# Substitutions in a nanobody against Na(+)-translocating NADH-quinone reductase subunit F

The target was Na(+)-translocating NADH-quinone reductase subunit F, and the sequence used may represent a single domain of it.

Target sequence: MGEKLTKQELHNLAMNIVGKQLEADGYEFLGVNSKLKTDPQFVALKSKVLHFVIVRAVSYPQDAQAYDPVLMNVIKEHADKFEAKTYYAGVGLGHGSDYGKPVLKDEDYTLVYKGLQEIL

Starting nanobody sequence: EVQLVESGGGVVQPGGSLRLSCAASGFTLSSYIMYWYRQAAGIERELIARIFRGGETDYVDSVKGRFTISRDNSENTMYLQMNSLRAEDTGLYYCAKASVTELGLVLDIWGQGTLVTVSS

Predicted starting complex, target first:
Amino acid sequence: MGEKLTKQELHNLAMNIVGKQLEADGYEFLGVNSKLKTDPQFVALKSKVLHFVIVRAVSYPQDAQAYDPVLMNVIKEHADKFEAKTYYAGVGLGHGSDYGKPVLKDEDYTLVYKGLQEIL
Amino acid sequence: EVQLVESGGGVVQPGGSLRLSCAASGFTLSSYIMYWYRQAAGIERELIARIFRGGETDYVDSVKGRFTISRDNSENTMYLQMNSLRAEDTGLYYCAKASVTELGLVLDIWGQGTLVTVSS
């Protein structure tokens, strides 16, 4: 029986997924923060636009694109002071074959990630 | 020991020009995103221009085309060239250093400000 990923390990997994996509899309990383309960996870620059990227690991099959609008607005208000734009990156993660079980270390898992959602 | 010092403010007629300087000590100016802000009496400070670590510049619409930010790395100094000055440009002008933190960005070092008065 495989070892269950911790909350921090799930967060790091989600960040790695988002970070690899950002890197592939040509973003320059200015800051990376994996500490739980702090935001943003990434401060990144592309085409003179500063991006605050908030990453959340969400248990599949819950809707990974659903975010907390109150929290995201607080972050956006701070980012606006720097002419930075705010994005939510929800990453759906689930056990590879039984979504009632936790994601296990070193085993396949279900992944749903549909990219960045700008907070307007 | 870590300081920003603005200079070059003064009284100028509408349509005139001024060049502000922001001299940095205790840190390398080109390693950070640097900002120019201004503050009119009774109003919160407003962002007007910024220069990224790679030297790219960005401006708010109200000053675009009239103001130019530049940097001399050998003198560790940032400049703001202000042309076609208007009465509404009157205010106290500040330079500030951005640092990447767990909250995204903060402006952790500010200069004392230099006063620009545009009047006939």

The site on the target comprised strand residues (Glu28 to Gly31, Val43, Leu45, Leu50, Phe52), helical residues (Ile75, His78, Lys81, Phe82) and loop residues (Thr38 to Pro40, Lys48, Glu83). Numbering is sequential along each chain and follows no antibody scheme.

Nothing here was measured; every structure and outcome is a prediction. Each mutant was ranked against the reference, meaning the best design up to that point, beginning with the starting nanobody.

## Tyrosine 35 to arginine

The predicted verdict on tyrosine 35 to arginine was that it was detrimental. In CDR1, Tyr35 had rested against target Phe82 and hydrogen-bonded to its backbone. The mutant could not be placed reliably, but a flexible, charged chain was probably a poor replacement for a ring that did both jobs.

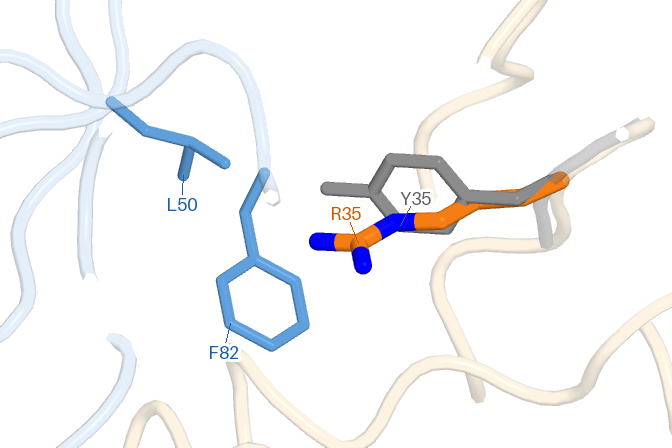
Tyrosine 35 (gray) to arginine (orange), overlaid on the reference pose, with target Leu50 and Phe82 in blue. Throughout, dashed lines are the polar contacts of just the one model drawn; a bond that most other predictions lack is treated as absent in the text.

## Arginine 53 to aspartate

When arginine 53 was changed to aspartate, the modelled complex was weaker. This CDR2 arginine had formed a salt bridge with target Glu28. No dependable pose emerged, though aspartate would be expected to turn that attraction into repulsion.

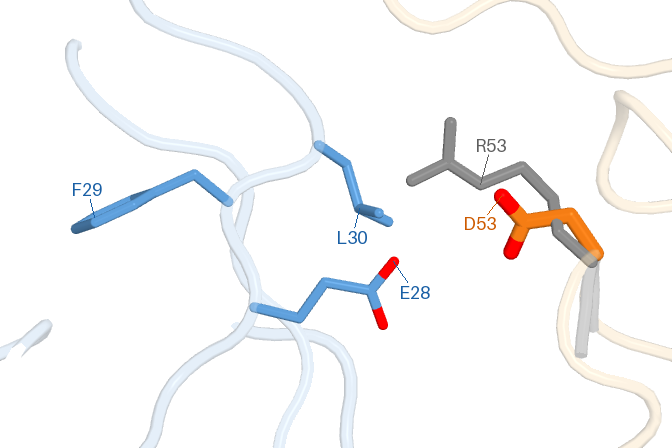
Arginine 53 to aspartate, overlaid on the reference pose, with target Glu28, Phe29 and Leu30.

## Leucine 107 to asparagine

The computed effect of leucine 107 to asparagine on binding was favorable, and this mutant became the reference. Both side chains lay against target Phe82 from CDR3, so the contacts did not explain the gain.

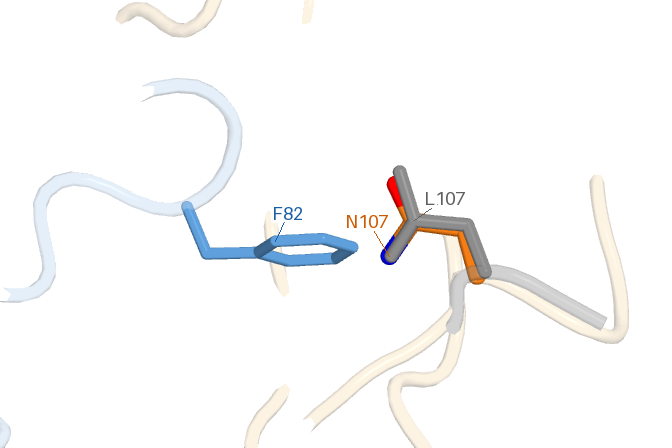
Leucine 107 to asparagine, with target Phe82.

## Valine 100 to glutamine

With valine 100 changed to glutamine, predicted binding was greatly reduced. Val100 in CDR3 had made a hydrophobic contact with target Leu30. The mutant's placement was uncertain, but a longer, polar side chain plausibly fitted that nonpolar patch badly.

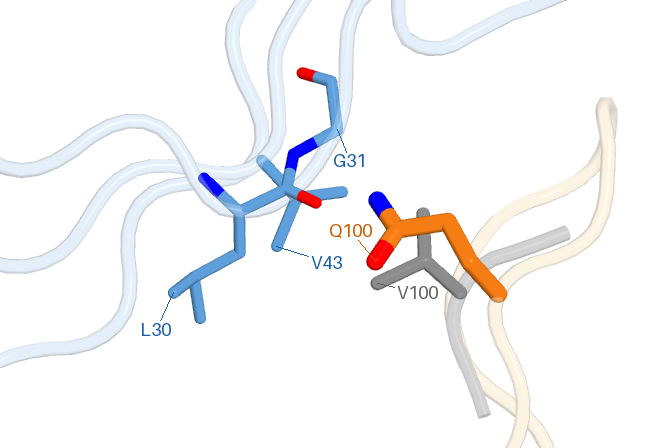
Valine 100 to glutamine, overlaid on the reference pose, with target Leu30, Gly31 and Val43.

## Glutamate 102 to isoleucine

Modelling indicated that glutamate 102 to isoleucine weakened the interface severely. The CDR3 glutamate had formed a salt bridge with target Lys35. Either the lost charge or the effect of a branched, hydrophobic residue on the loop could have been responsible, and there was no trustworthy pose to distinguish them.

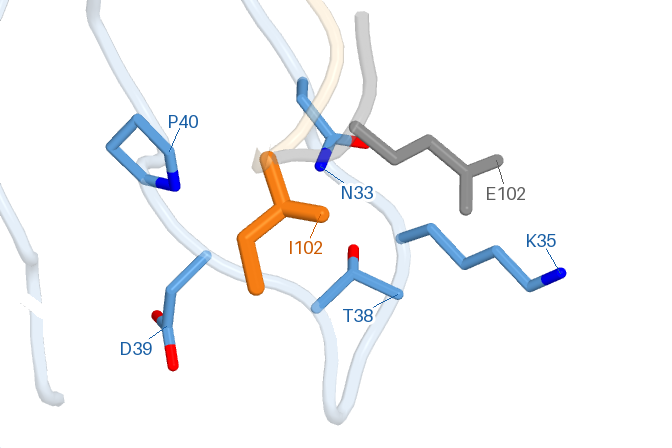
Glutamate 102 to isoleucine, with target Asn33, Lys35 and Thr38 to Pro40.

## Leucine 103 to proline

The leucine 103 to proline mutant was predicted to be highly detrimental. The backbone of Leu103, in CDR3, had hydrogen-bonded to target His78. Proline lacks an amide hydrogen and restricts backbone angles, so it may have distorted the loop, although no reliable structure was obtained.

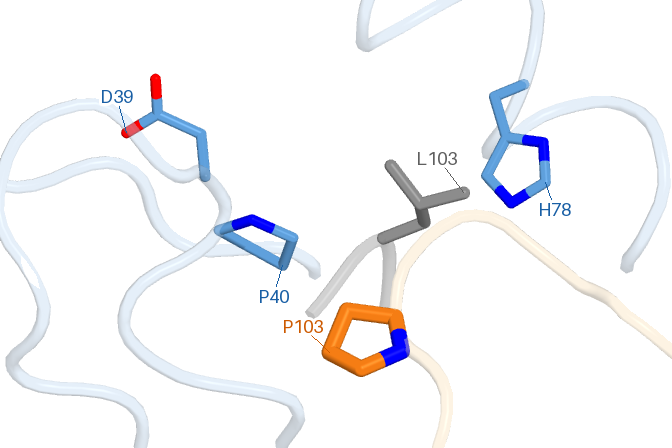
Leucine 103 to proline, overlaid on the reference pose, with target Asp39, Pro40 and His78.

## Leucine 105 to aspartate

When leucine 105 became aspartate, the predicted complex was far weaker. This CDR3 leucine had nestled against target Phe52 and Phe82 while its backbone hydrogen-bonded to target His78. The mutant found no convincing pose, probably because burying a carboxylate beside aromatic rings is costly.

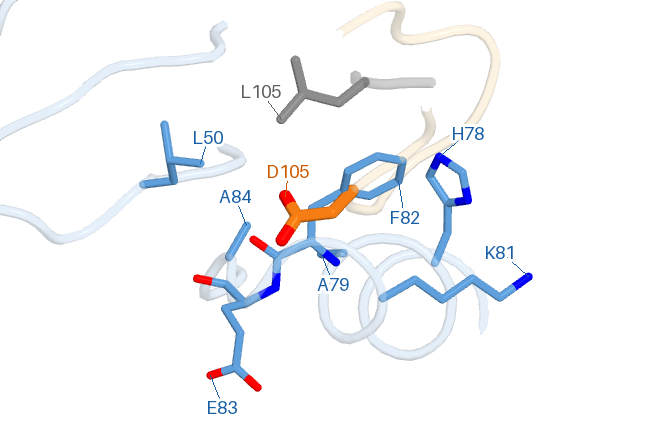
Leucine 105 to aspartate, overlaid on the reference pose, with target residues including Leu50, His78 and Phe82.

## Glycine 54 to arginine

Glycine 54 to arginine had a favorable effect on computed binding and joined Asn107 in the reference. Gly54 in CDR2 had made no consistent contact, whereas arginine just reached target Glu28. Extra positive charge near that carboxylate may have helped, though the contact was marginal.

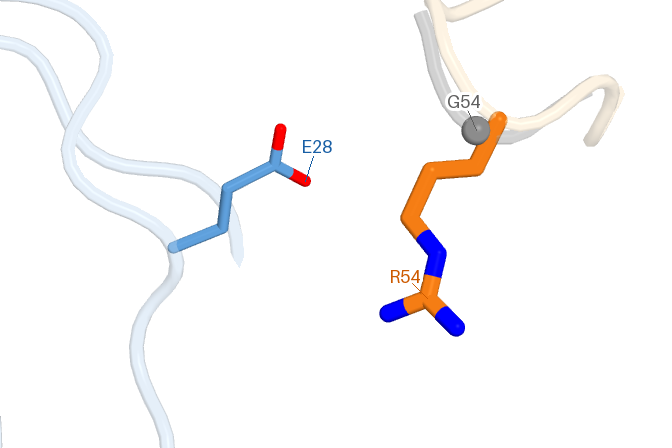
Glycine 54 to arginine, with target Glu28.

## Threonine 101 to alanine

With threonine 101 changed to alanine, binding was predicted to be greatly enhanced, and the substitution was carried forward. Threonine had no stable partner on the target, and alanine only grazed target Pro40.

The larger changes lay elsewhere in CDR3. Val100 gained contact with target Gly31. Leu103 traded its backbone hydrogen bond to target His78 for one to the backbone of target Asp39, and now leaned on His78. Meanwhile, binder Glu102 lost its salt bridge with target Lys35, and Arg50 in CDR2 lost a hydrogen bond to the backbone of target Lys48. The smaller residue apparently let the loop settle into an arrangement worth more than those lost bonds.

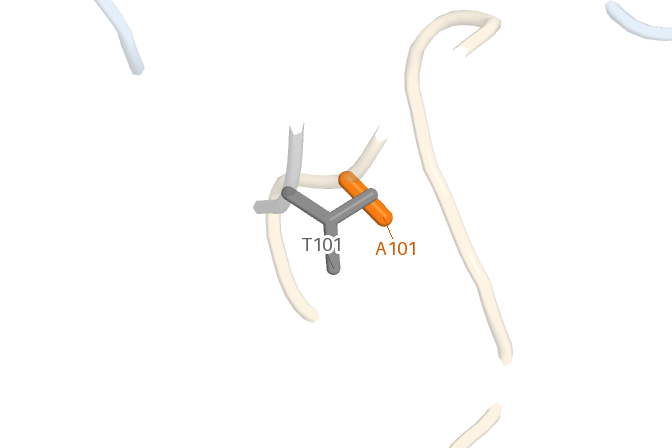
Threonine 101 to alanine, with no target residue near enough to be drawn.

## Arginine 53 to histidine

According to the model, arginine 53 to histidine weakened the interface. By now Arg53 paired with target Glu28, hydrogen-bonded to the Phe29 backbone and lay against Leu30. Histidine made only a hydrogen bond to Glu28, and binder Arg54 lost its contact there, although binder Arg50 regained its bond to target Lys48. Like the aspartate mutant, this suggested that the position needed arginine's reach and charge.

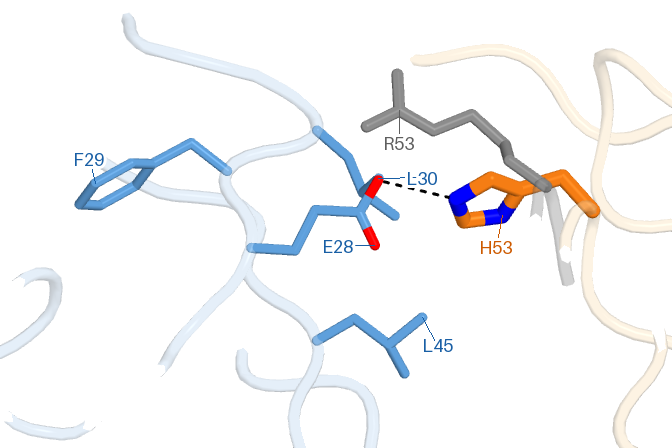
Arginine 53 to histidine, with target Glu28, Phe29, Leu30 and Leu45.

## Valine 106 to lysine

The valine 106 to lysine substitution was computed to be inconsequential, and the reference kept valine. Either residue merely brushed target Phe82, which probably explained why this CDR3 position tolerated a charge.

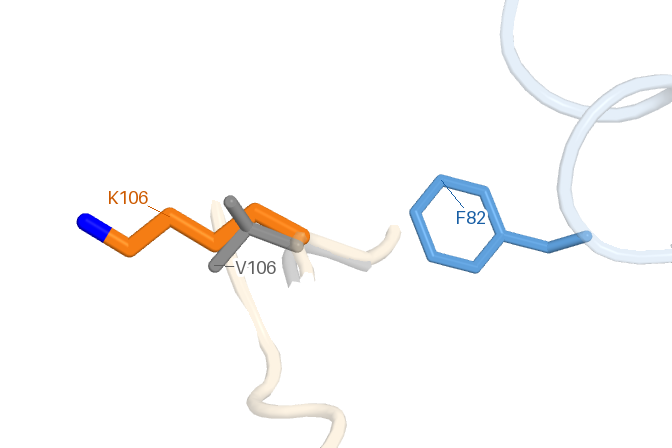
Valine 106 to lysine, with target Phe82.

## Leucine 103 to aspartate

When leucine 103 was changed to aspartate, the modelled complex was much weaker. The residue lost its backbone bond to target Asp39 and its packing against target His78, reverting to a backbone bond with His78. The salt bridge from binder Glu102 to target Lys35 returned, but binder Arg53 lost its hold on target Phe29 and Leu30, as did Arg54 on target Glu28. Repulsion from Asp39 and the loss of hydrophobic surface were both plausible causes.

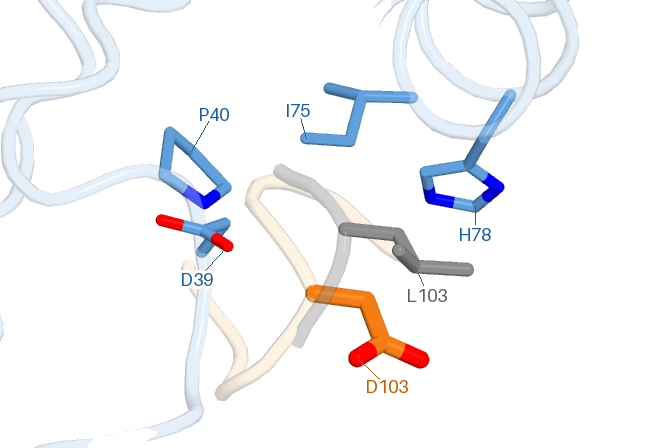
Leucine 103 to aspartate, with target Asp39, Pro40, Ile75 and His78.

## Leucine 103 to valine

The predicted effect of leucine 103 to valine was detrimental. Valine still rested on target His78, but its backbone bond also switched from target Asp39 to His78. Added contacts from binder Arg50, Glu102 and Leu105 to target Lys48, Lys35 and Val43, respectively, did not compensate. Valine cost less than aspartate, suggesting that hydrophobicity helped but leucine's length and shape mattered too.

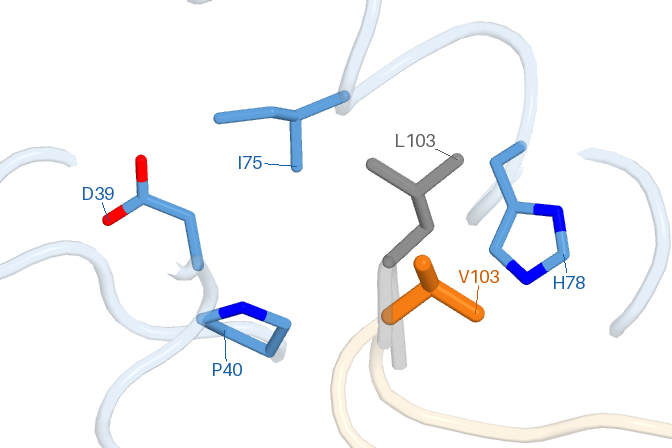
Leucine 103 to valine, with target Asp39, Pro40, Ile75 and His78.

## Arginine 50 to glutamine

With arginine 50 changed to glutamine, expected binding fell sharply. Arg50 had hydrogen-bonded to the backbone of target Phe82 and Glu83 and lain along Glu83. Glutamine only skimmed Phe82, and binder Tyr35 lost its own bond to that residue. Arginine's long chain and multiple donors seemed to support a shared network.

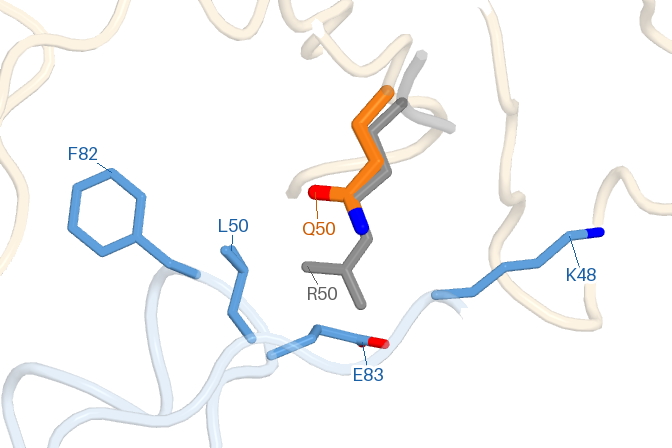
Arginine 50 to glutamine, with target Lys48, Leu50, Phe82 and Glu83.

## Arginine 50 to aspartate

Modelling indicated that arginine 50 to aspartate greatly weakened the interface. The pose was unresolved, but a short carboxylate cannot replace arginine's hydrogen bonds to backbone carbonyls, and it may also have repelled target Glu83.

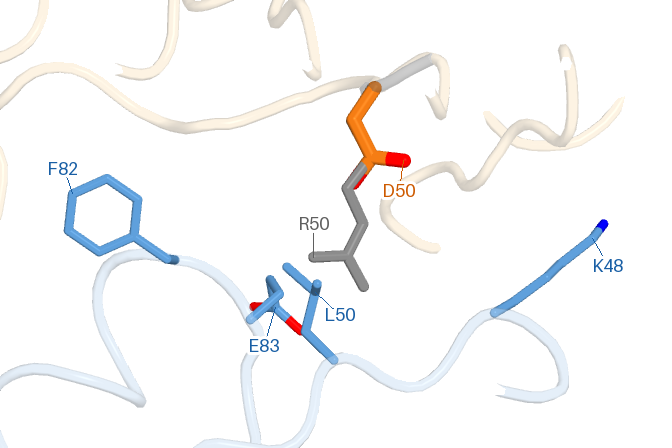
Arginine 50 to aspartate, overlaid on the reference pose, with target Lys48, Leu50, Phe82 and Glu83.

## Threonine 57 to tyrosine

The predicted verdict on threonine 57 to tyrosine was neutral, so threonine stayed. Both residues hydrogen-bonded to target Lys48 through the CDR2 backbone, an interaction apparently indifferent to this change of side chain.

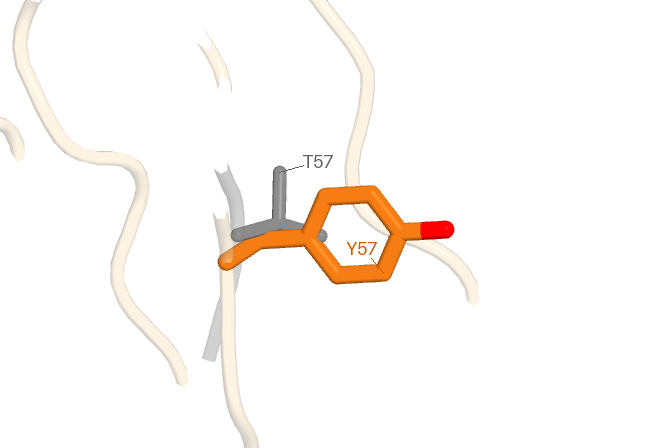
Threonine 57 to tyrosine, with no target residue close enough to appear.

## Alanine 101 to tyrosine

When alanine 101 became tyrosine, the computed complex was far weaker. Alanine had lightly touched target Pro40, and the mutant could not be positioned with confidence. Since alanine also outranked threonine, the loop probably had little room for bulk here.

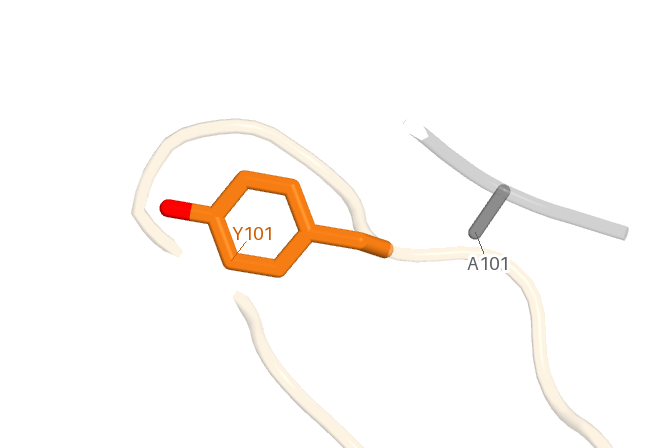
Alanine 101 to tyrosine, overlaid on the reference pose, with no target residue within drawing range.

## The final design and what the target wants

The best design of the series combined leucine 107 to asparagine, glycine 54 to arginine and threonine 101 to alanine. It ranked far above the start, and its confidently predicted interface included a salt bridge from binder Arg54 to target Glu28.

Final nanobody sequence: EVQLVESGGGVVQPGGSLRLSCAASGFTLSSYIMYWYRQAAGIERELIARIFRRGETDYVDSVKGRFTISRDNSENTMYLQMNSLRAEDTGLYYCAKASVAELGLVNDIWGQGTLVTVSS

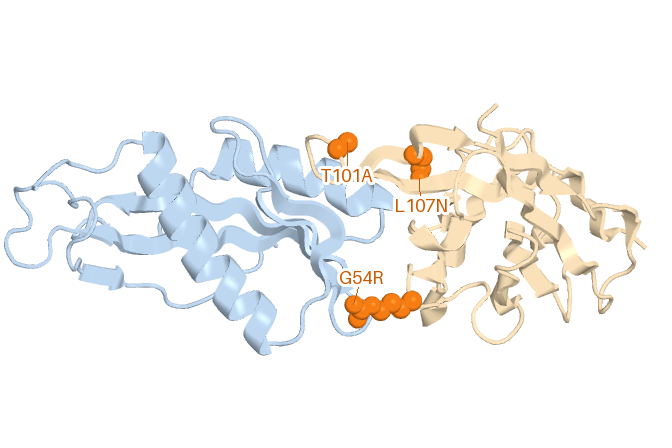
The final complex, with the target pale blue, the binder pale orange, and binder Arg54, Ala101 and Asn107 as orange spheres.

The predictions favored a binder that surrounded target Phe82 with a hydrogen-bonding aromatic at 35, a long, positive donor at 50 and a hydrophobic leucine at 105. Asparagine was preferred to leucine at 107, for unclear reasons. Near target Glu28, they favored arginines at binder positions 53 and 54. In CDR3, they preferred a compact nonpolar residue at 100, a small one at 101 and leucine at 103. Glutamate was far preferable to isoleucine at 102, although the final design lacked its salt bridge.

Binder positions 106 and 57 each tolerated the one substitution tried. The predictions argued against acidic residues at 50, 53, 103 and 105, shorter replacements for Arg50 or Arg53, arginine at 35, glutamine at 100, bulk at 101, and proline or valine at 103.